Mutating a minibinder against a DUF3293 domain protein

The surface in question lies on a DUF3293 domain-containing protein from Alteromonadaceae. It is built mainly from strands and their neighbouring loops, with a little helix, and mixes hydrophobic side chains with polar and basic ones. The binder was an 85-residue miniprotein. All structures and outcomes here were computed, and none has been tested at the bench.

Target sequence: MTSVWQLYKDTVFILKQPVSAHLNFAIITACNPNGVILNHSENSLKDKMLQSDILSLNVPYRSITGCSANFCHKEKSWIVAIEKAEAIKLADKYQQNAIFWVEANQLYLTPCRLMAEMYQEEFIGLFNQRIKLSMSEVAY

Starting binder sequence: MKSKVKQVLQFFGIDESNDDSVPNVDFEEAYVKKPKKSGGGDTVSVVFVNDDGDYLSAPMSPESAKELLKILRRLLRRRRRRRRR

The two are predicted to dock like this:
């Protein structure tokens, strides 16, 4: 059986617009706390709660979608320009197992409190190689 | 250009230096918001939103906010001209 950690390592991200390769940020979700799959309405409520918390931090943020490698699960998430420790703290509030940390295009899987005794932060590849841009027409 | 303005533009993928580029930011408005808490600080936040729910609300000096708003409003004017054609 594939571990939850191994499933996260294969995550792909869907964006409509690229992000500069020089930036540092966290990717955080409120969906599916404890890894328990919730319905769309429950996850939408948690996503709005997380967005409200991010707004109160008064920092730049953008929407992003995390997608499992088998495409069975998509999780609404946020790119947030905050310190890694603050991102972990925020994700812990939403009972998340891990966050993604991006440091100058390097993508890390970083455990939150629930998994920190079992796992250490792990480099999992380049962020720009994990992105699928939207297939909609983009005006240049 | 002030450092804070540059950081914000980079976060949202805005290339102000290339007038011929198609804007890769899809936003409808931008404005300045004063923080709710009163205090000794003289900072404001520039706010914009787009269809994806992206949001900029970062404290900066009024001078930086003016600079950023000028850039964002110029981009909105370019988009309106393109849509009319």
């Amino acid at each position: 059986m594939t571990s939850v950690w191994q499933l996260y390592k294969d995550t792909v991200f869907i964006l409509k617009q690229p992000v500069s390769a020089h930036l540092n940020f966290a990717i955080i979700t409120a969906c599916n706390p404890n890894g328990v799959i919730l319905n769309h309405s429950e996850n939408s409520l948690k996503d709005k709660m997380l967005q409200s918390d991010i707004l109160s931090l008064n920092v730049p943020y953008r929407s992003i979608t995390g997608c499992s490698a088998n495409f069975c699960h998509k999780e609404k998430s946020w790119i947030v320009a905050i310190e890694k420790a603050e991102a972990i703290k925020l994700a812990d509030k939403y009972q998340q197992n891990a966050i993604f940390w991006v440091e100058a295009n390097q993508l890390y899987l970083t455990p939150c409190r629930l998994m920190a005794e079992m796992y250490q932060e792990e480099f999992i590849g380049l962020f720009n190689q994990r992105i699928k841009l939207s297939m909609s027409e983009v005006a240049y | 250009m002030k450092s804070k303005v540059k950081q914000v533009l980079q976060f949202f993928g805005i290339d102000e230096s290339n007038d011929d580029s198609v804007p890769n930011v899809d936003f409808e408005e931008a404005y300045v918001k004063k923080p709710k808490k009163s205090g000794g600080g003289d900072t404001v936040s520039v706010v914009f939103v787009n269809d994806d729910g992206d949001y900029l609300s970062a404290p900066m000096s009024p001078e930086s906010a003016k600079e950023l708003l000028k850039i964002l409003r110029r981009l909105l004017r370019r988009r309106r001209r393109r849509r009319r054609r």

Each step mutated the baseline, meaning the best design so far, and was compared with it. The starting binder had no reliably modelled position on the target.

The first step, D52M/P59H, gave a predicted loss. It removed a charge from a binder loop and replaced a rigid proline in the third strand. Neither design docked convincingly, so no contact explained the result.

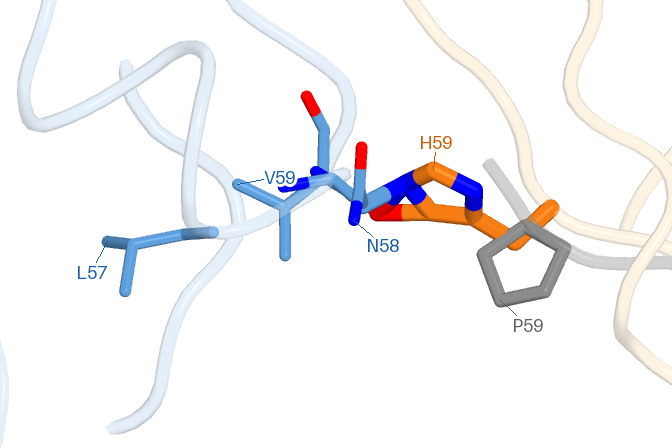
P59H near target Leu57, Asn58 and Val59, with the old side chain gray, the new one orange and target residues blue. Here and below, any dashes link polar atoms that lie close in one sampled model; a bond that most other predictions lack is treated as absent in the text.

F11V/S57D left the prediction essentially unchanged, and the baseline stayed. The binder's first helix kept a hydrophobic residue, though a smaller one, and its third strand took on a negative charge. The pose remained uncertain, and the two effects could not be separated.

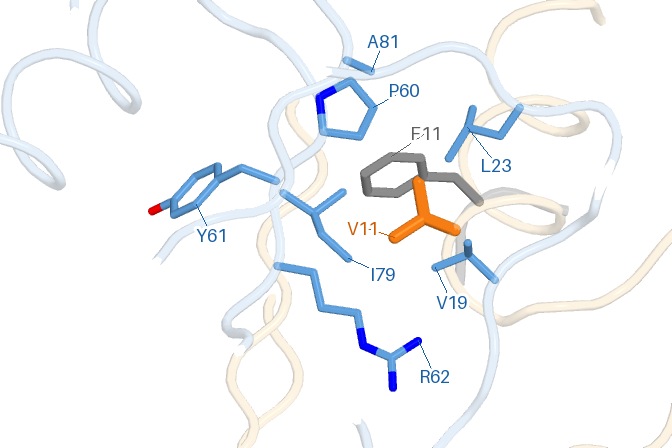
F11V with target Leu23, Pro60, Tyr61, Arg62 and Ile79.

With A58W came a predicted loss. The largest side chain replaced a methyl group in the third strand. Crowding was one possible cause, but there was no dependable pose in which to check.

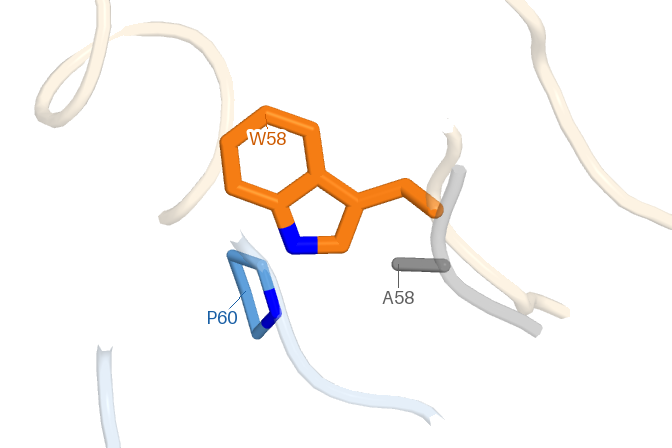
A58W with target Pro60, the old binder overlaid on the new pose.

D54N, in the same strand, was also a predicted loss. Asparagine preserved the shape of aspartate while removing its charge, and the binder still had no clear placement.

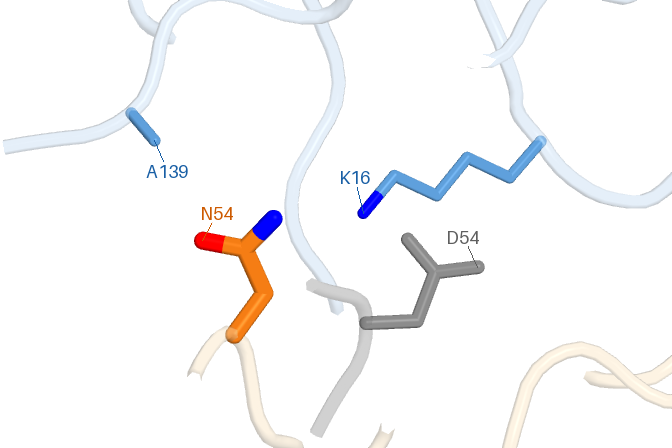
D54N with target Lys16 and Ala139.

F11E/F12K produced a predicted loss. Two adjacent aromatic residues in the first helix became charged, plausibly removing hydrophobic surface needed for folding or docking, though no trustworthy contacts showed which.

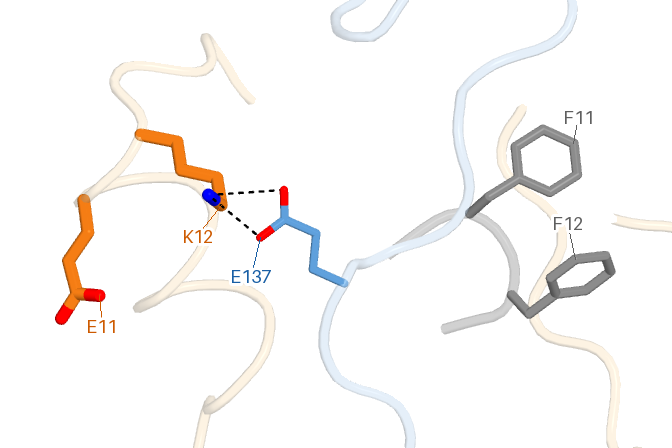
F11E/F12K with target Glu137.

For D54R the outcome was a predicted loss. Reversing this charge, like neutralizing it, left the binder without a settled pose.

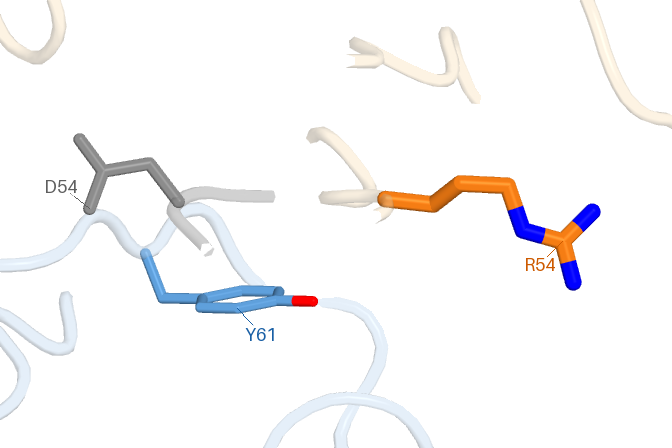
D54R with target Tyr61.

N24V registered as a predicted loss. A polar loop residue of the binder became hydrophobic and beta-branched, and with the docking unresolved, the cause was unclear.

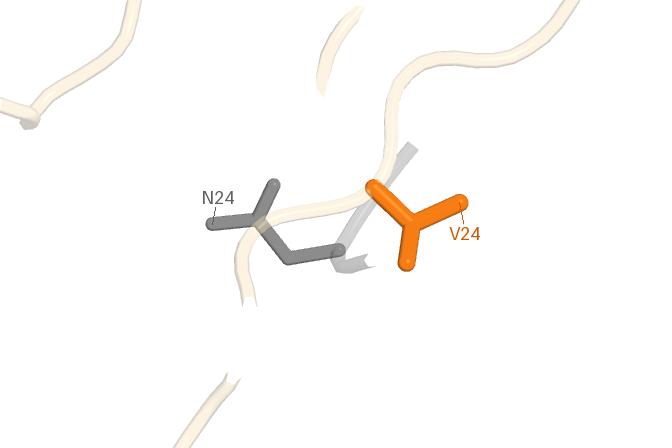
N24V, with no target residue close enough to draw.

F11K led to a predicted loss. The pose was again unreliable, but the binder's Phe12 was intact this time, so placing a charge at position 11 was enough to do harm.

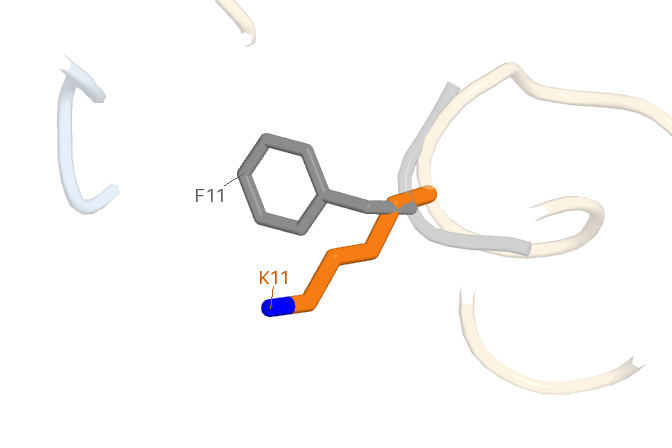
F11K, with no target residue nearby.

D54Y brought a predicted loss and no credible pose. Amide, basic and aromatic replacements had now all fallen short, suggesting that the binder's Asp54 did something useful, whether within the fold or toward the target.

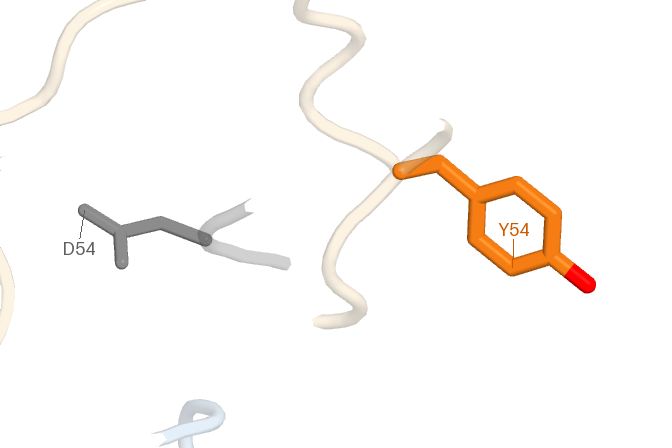
D54Y, with no target residue within drawing range.

A58Y came out as a predicted loss. Tyrosine echoed tryptophan, which hinted that this strand position had little room for a ring, although neither model was firm enough to show a clash.

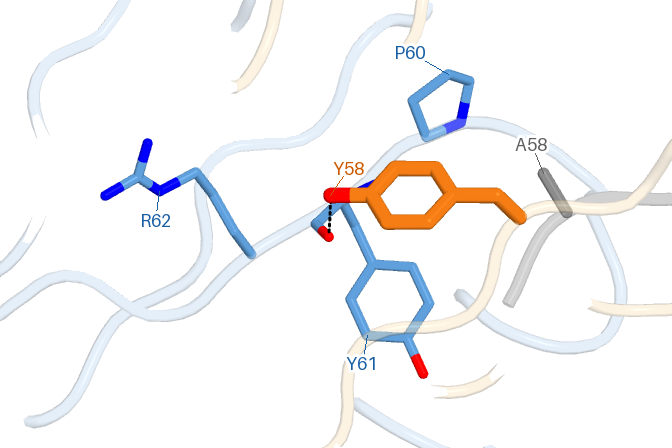
A58Y with target Pro60, Tyr61 and Arg62.

Q10N/F11Q resulted in a predicted loss, with the docking still undefined. It shortened one amide in the first helix and put another in place of phenylalanine. The result fitted a dislike of polar residues at position 11, but Asn10 could have contributed.

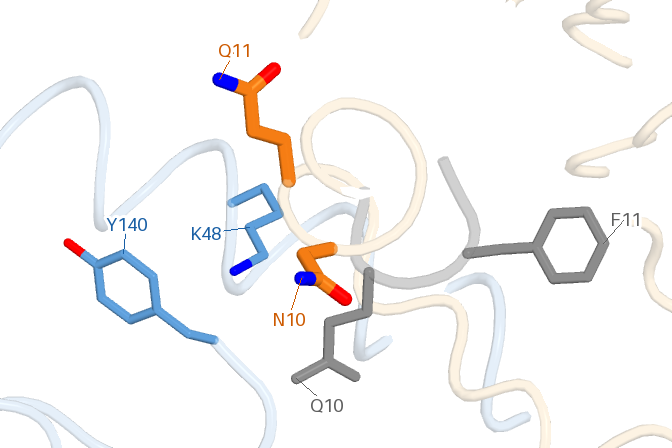
Q10N/F11Q with target Lys48 and Tyr140.

From G53R/L56I came a predicted loss. The third strand gave up a flexible glycine for a long basic side chain, and leucine for its beta-branched isomer. Without a secure pose, neither could be singled out.

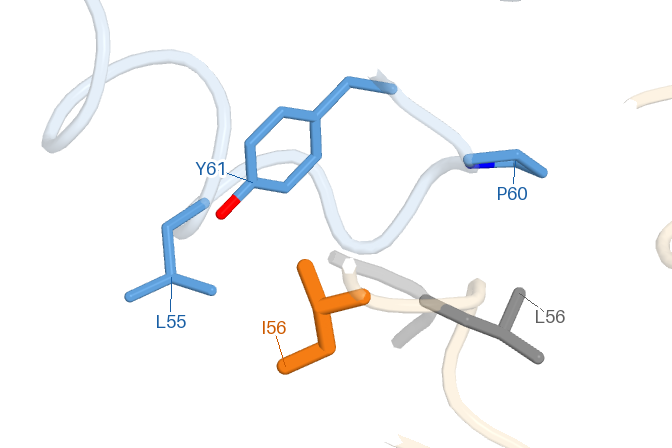
L56I with target Leu55, Pro60 and Tyr61.

F11D was a predicted loss and left the placement uncertain. Every design with a polar or charged residue here had fallen below the baseline, while the one with valine had held level. Position 11 appeared to need hydrophobic character.

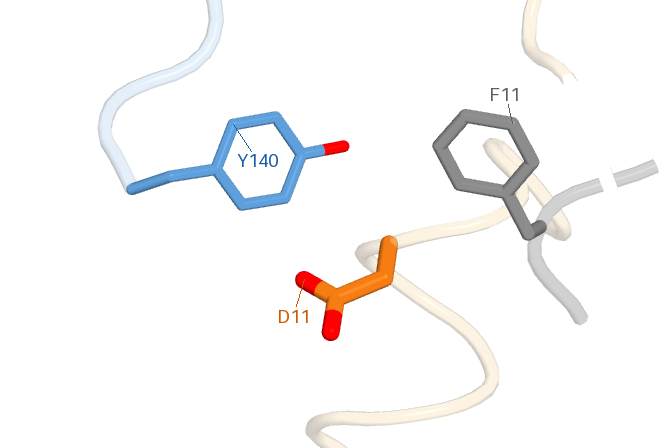
F11D with target Tyr140.

S45A made no appreciable difference to the prediction and was not kept. Removing a hydroxyl from the binder's second strand did not resolve how it met the target.

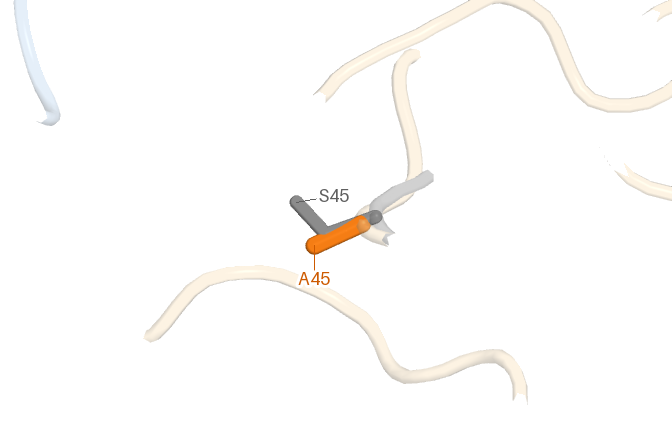
S45A, with no target residue close by.

L56A delivered a large predicted gain and became the baseline. With leucine there had been no reliable pose; with alanine the binder found one, and Ala56 packed against the target's Arg62. That arginine belongs to a target strand, and a methyl group can rest against it while letting the two backbones approach closely. The likely reading was that leucine had been too bulky for this approach. Isoleucine, tried earlier alongside G53R, would have offered no such relief.

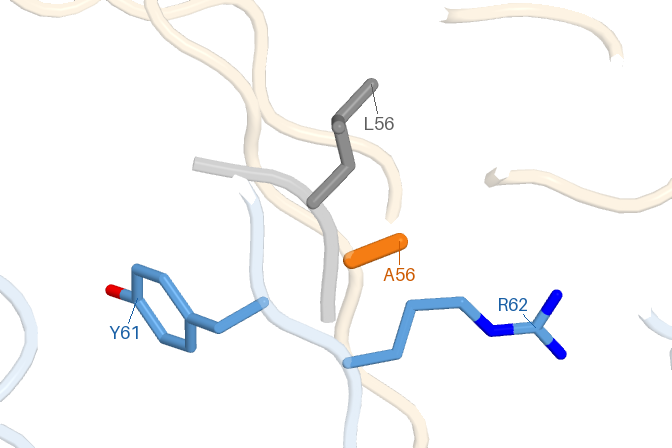
L56A with target Tyr61 and Arg62, the old binder overlaid on the new pose.

D26A/F27Y, made on top of L56A, gave a predicted gain and was carried forward. In this binder loop, Asp26 had packed against the target's Lys16 and made a backbone hydrogen bond to its Gln17. Ala26 kept both and also packed against the target's Met135, a more natural neighbour for a methyl group than for a carboxylate. Phe27 had lain against Gln17; Tyr27 still did, and added a hydrogen bond to the target's Arg62, presumably through its new hydroxyl. Either addition could have helped, and the mutations were not tried separately.

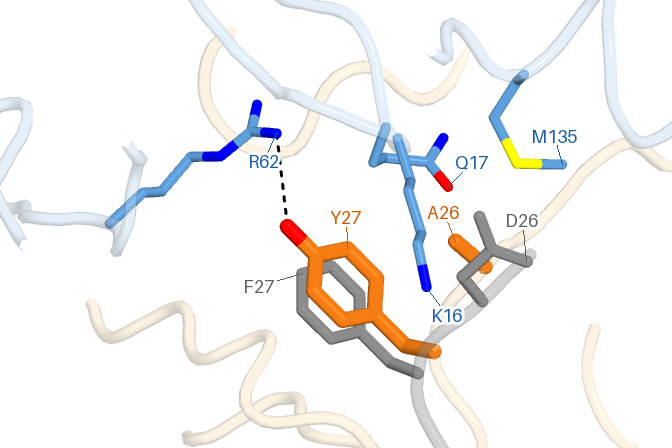
D26A/F27Y with target Lys16, Gln17, Arg62 and Met135.

Q10D left the prediction about level, so the baseline kept its glutamine. The binder's Gln10 had bonded to the target's Ser20 backbone to backbone. Asp10 retained a backbone hydrogen bond to that serine and added side-chain bonding. Perhaps the new interaction only repaid the cost of drawing a carboxylate away from water.

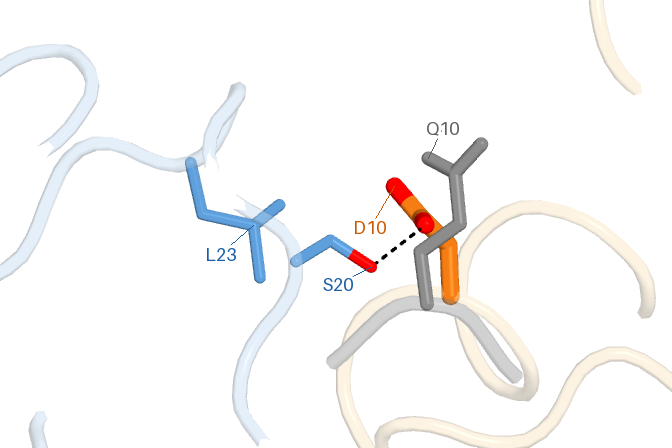
Q10D with target Ser20 and Leu23.

N24I yielded neither a predicted gain nor a loss, and was set aside. The binder's Asn24 had only grazed the target's Gln17 and Met135. Ile24 brushed Gln17 alone, while the neighbouring Val25 picked up a backbone hydrogen bond to it. Neither this nor the earlier valine, tried on a different baseline, suggested that a branched hydrophobic residue helped at this fringe position.

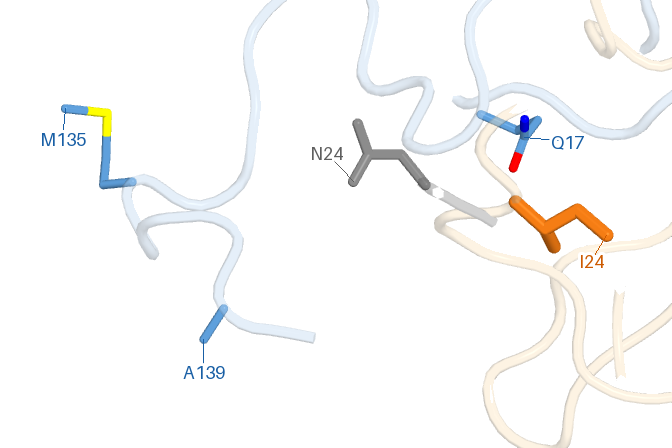
N24I with target Gln17, Met135 and Ala139.

The best design overall carried D26A/F27Y/L56A. It represented a large predicted gain over the start and had a confidently modelled interface.

Final binder sequence: MKSKVKQVLQFFGIDESNDDSVPNVAYEEAYVKKPKKSGGGDTVSVVFVNDDGDYASAPMSPESAKELLKILRRLLRRRRRRRRR

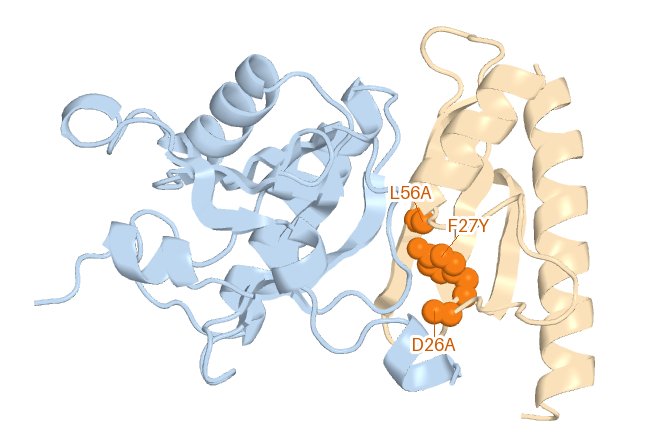
The final complex, with the target pale blue, the binder pale orange and the side chains that differ from the start as orange spheres.

The predictions favor a binder that lays a strand alongside target residues 60 to 63. Binder Tyr55 and Ser57 paired backbone to backbone with target Ser63 and Tyr61, respectively, and Gly53 added a backbone hydrogen bond to Ser63. Tyr55 also packed against the target's Tyr61 and Trp78, a setting suited to an aromatic ring, while binder Pro59 lay against the target's Asn58, Val59 and Pro60. Along this strand, small side chains were preferred at position 56, against Arg62, and at position 58, against Pro60. Alanine suited both, and leucine at 56 or aromatic rings at 58 are best avoided.

The models also favor a hydrophobic anchor at binder position 11. Phenylalanine there packed among the target's Leu23, Pro60, Tyr61, Arg62, Ile79 and Ala81, a largely nonpolar patch that probably explains why polar and charged replacements fared poorly, although those were tried before the pose settled.

Around that core, the predictions favor alanine at binder position 26 beside target Lys16 and Met135, together with tyrosine at 27 reaching Gln17 and Arg62. Binder Asp52 supplied a salt bridge to Lys16, and Gln10 and Gly13 made backbone hydrogen bonds to Ser20 and Gln17, respectively. Asp54 is worth keeping, though its contacts did not explain why, and the substitutions tried at positions 10 and 24 offered no predicted advantage.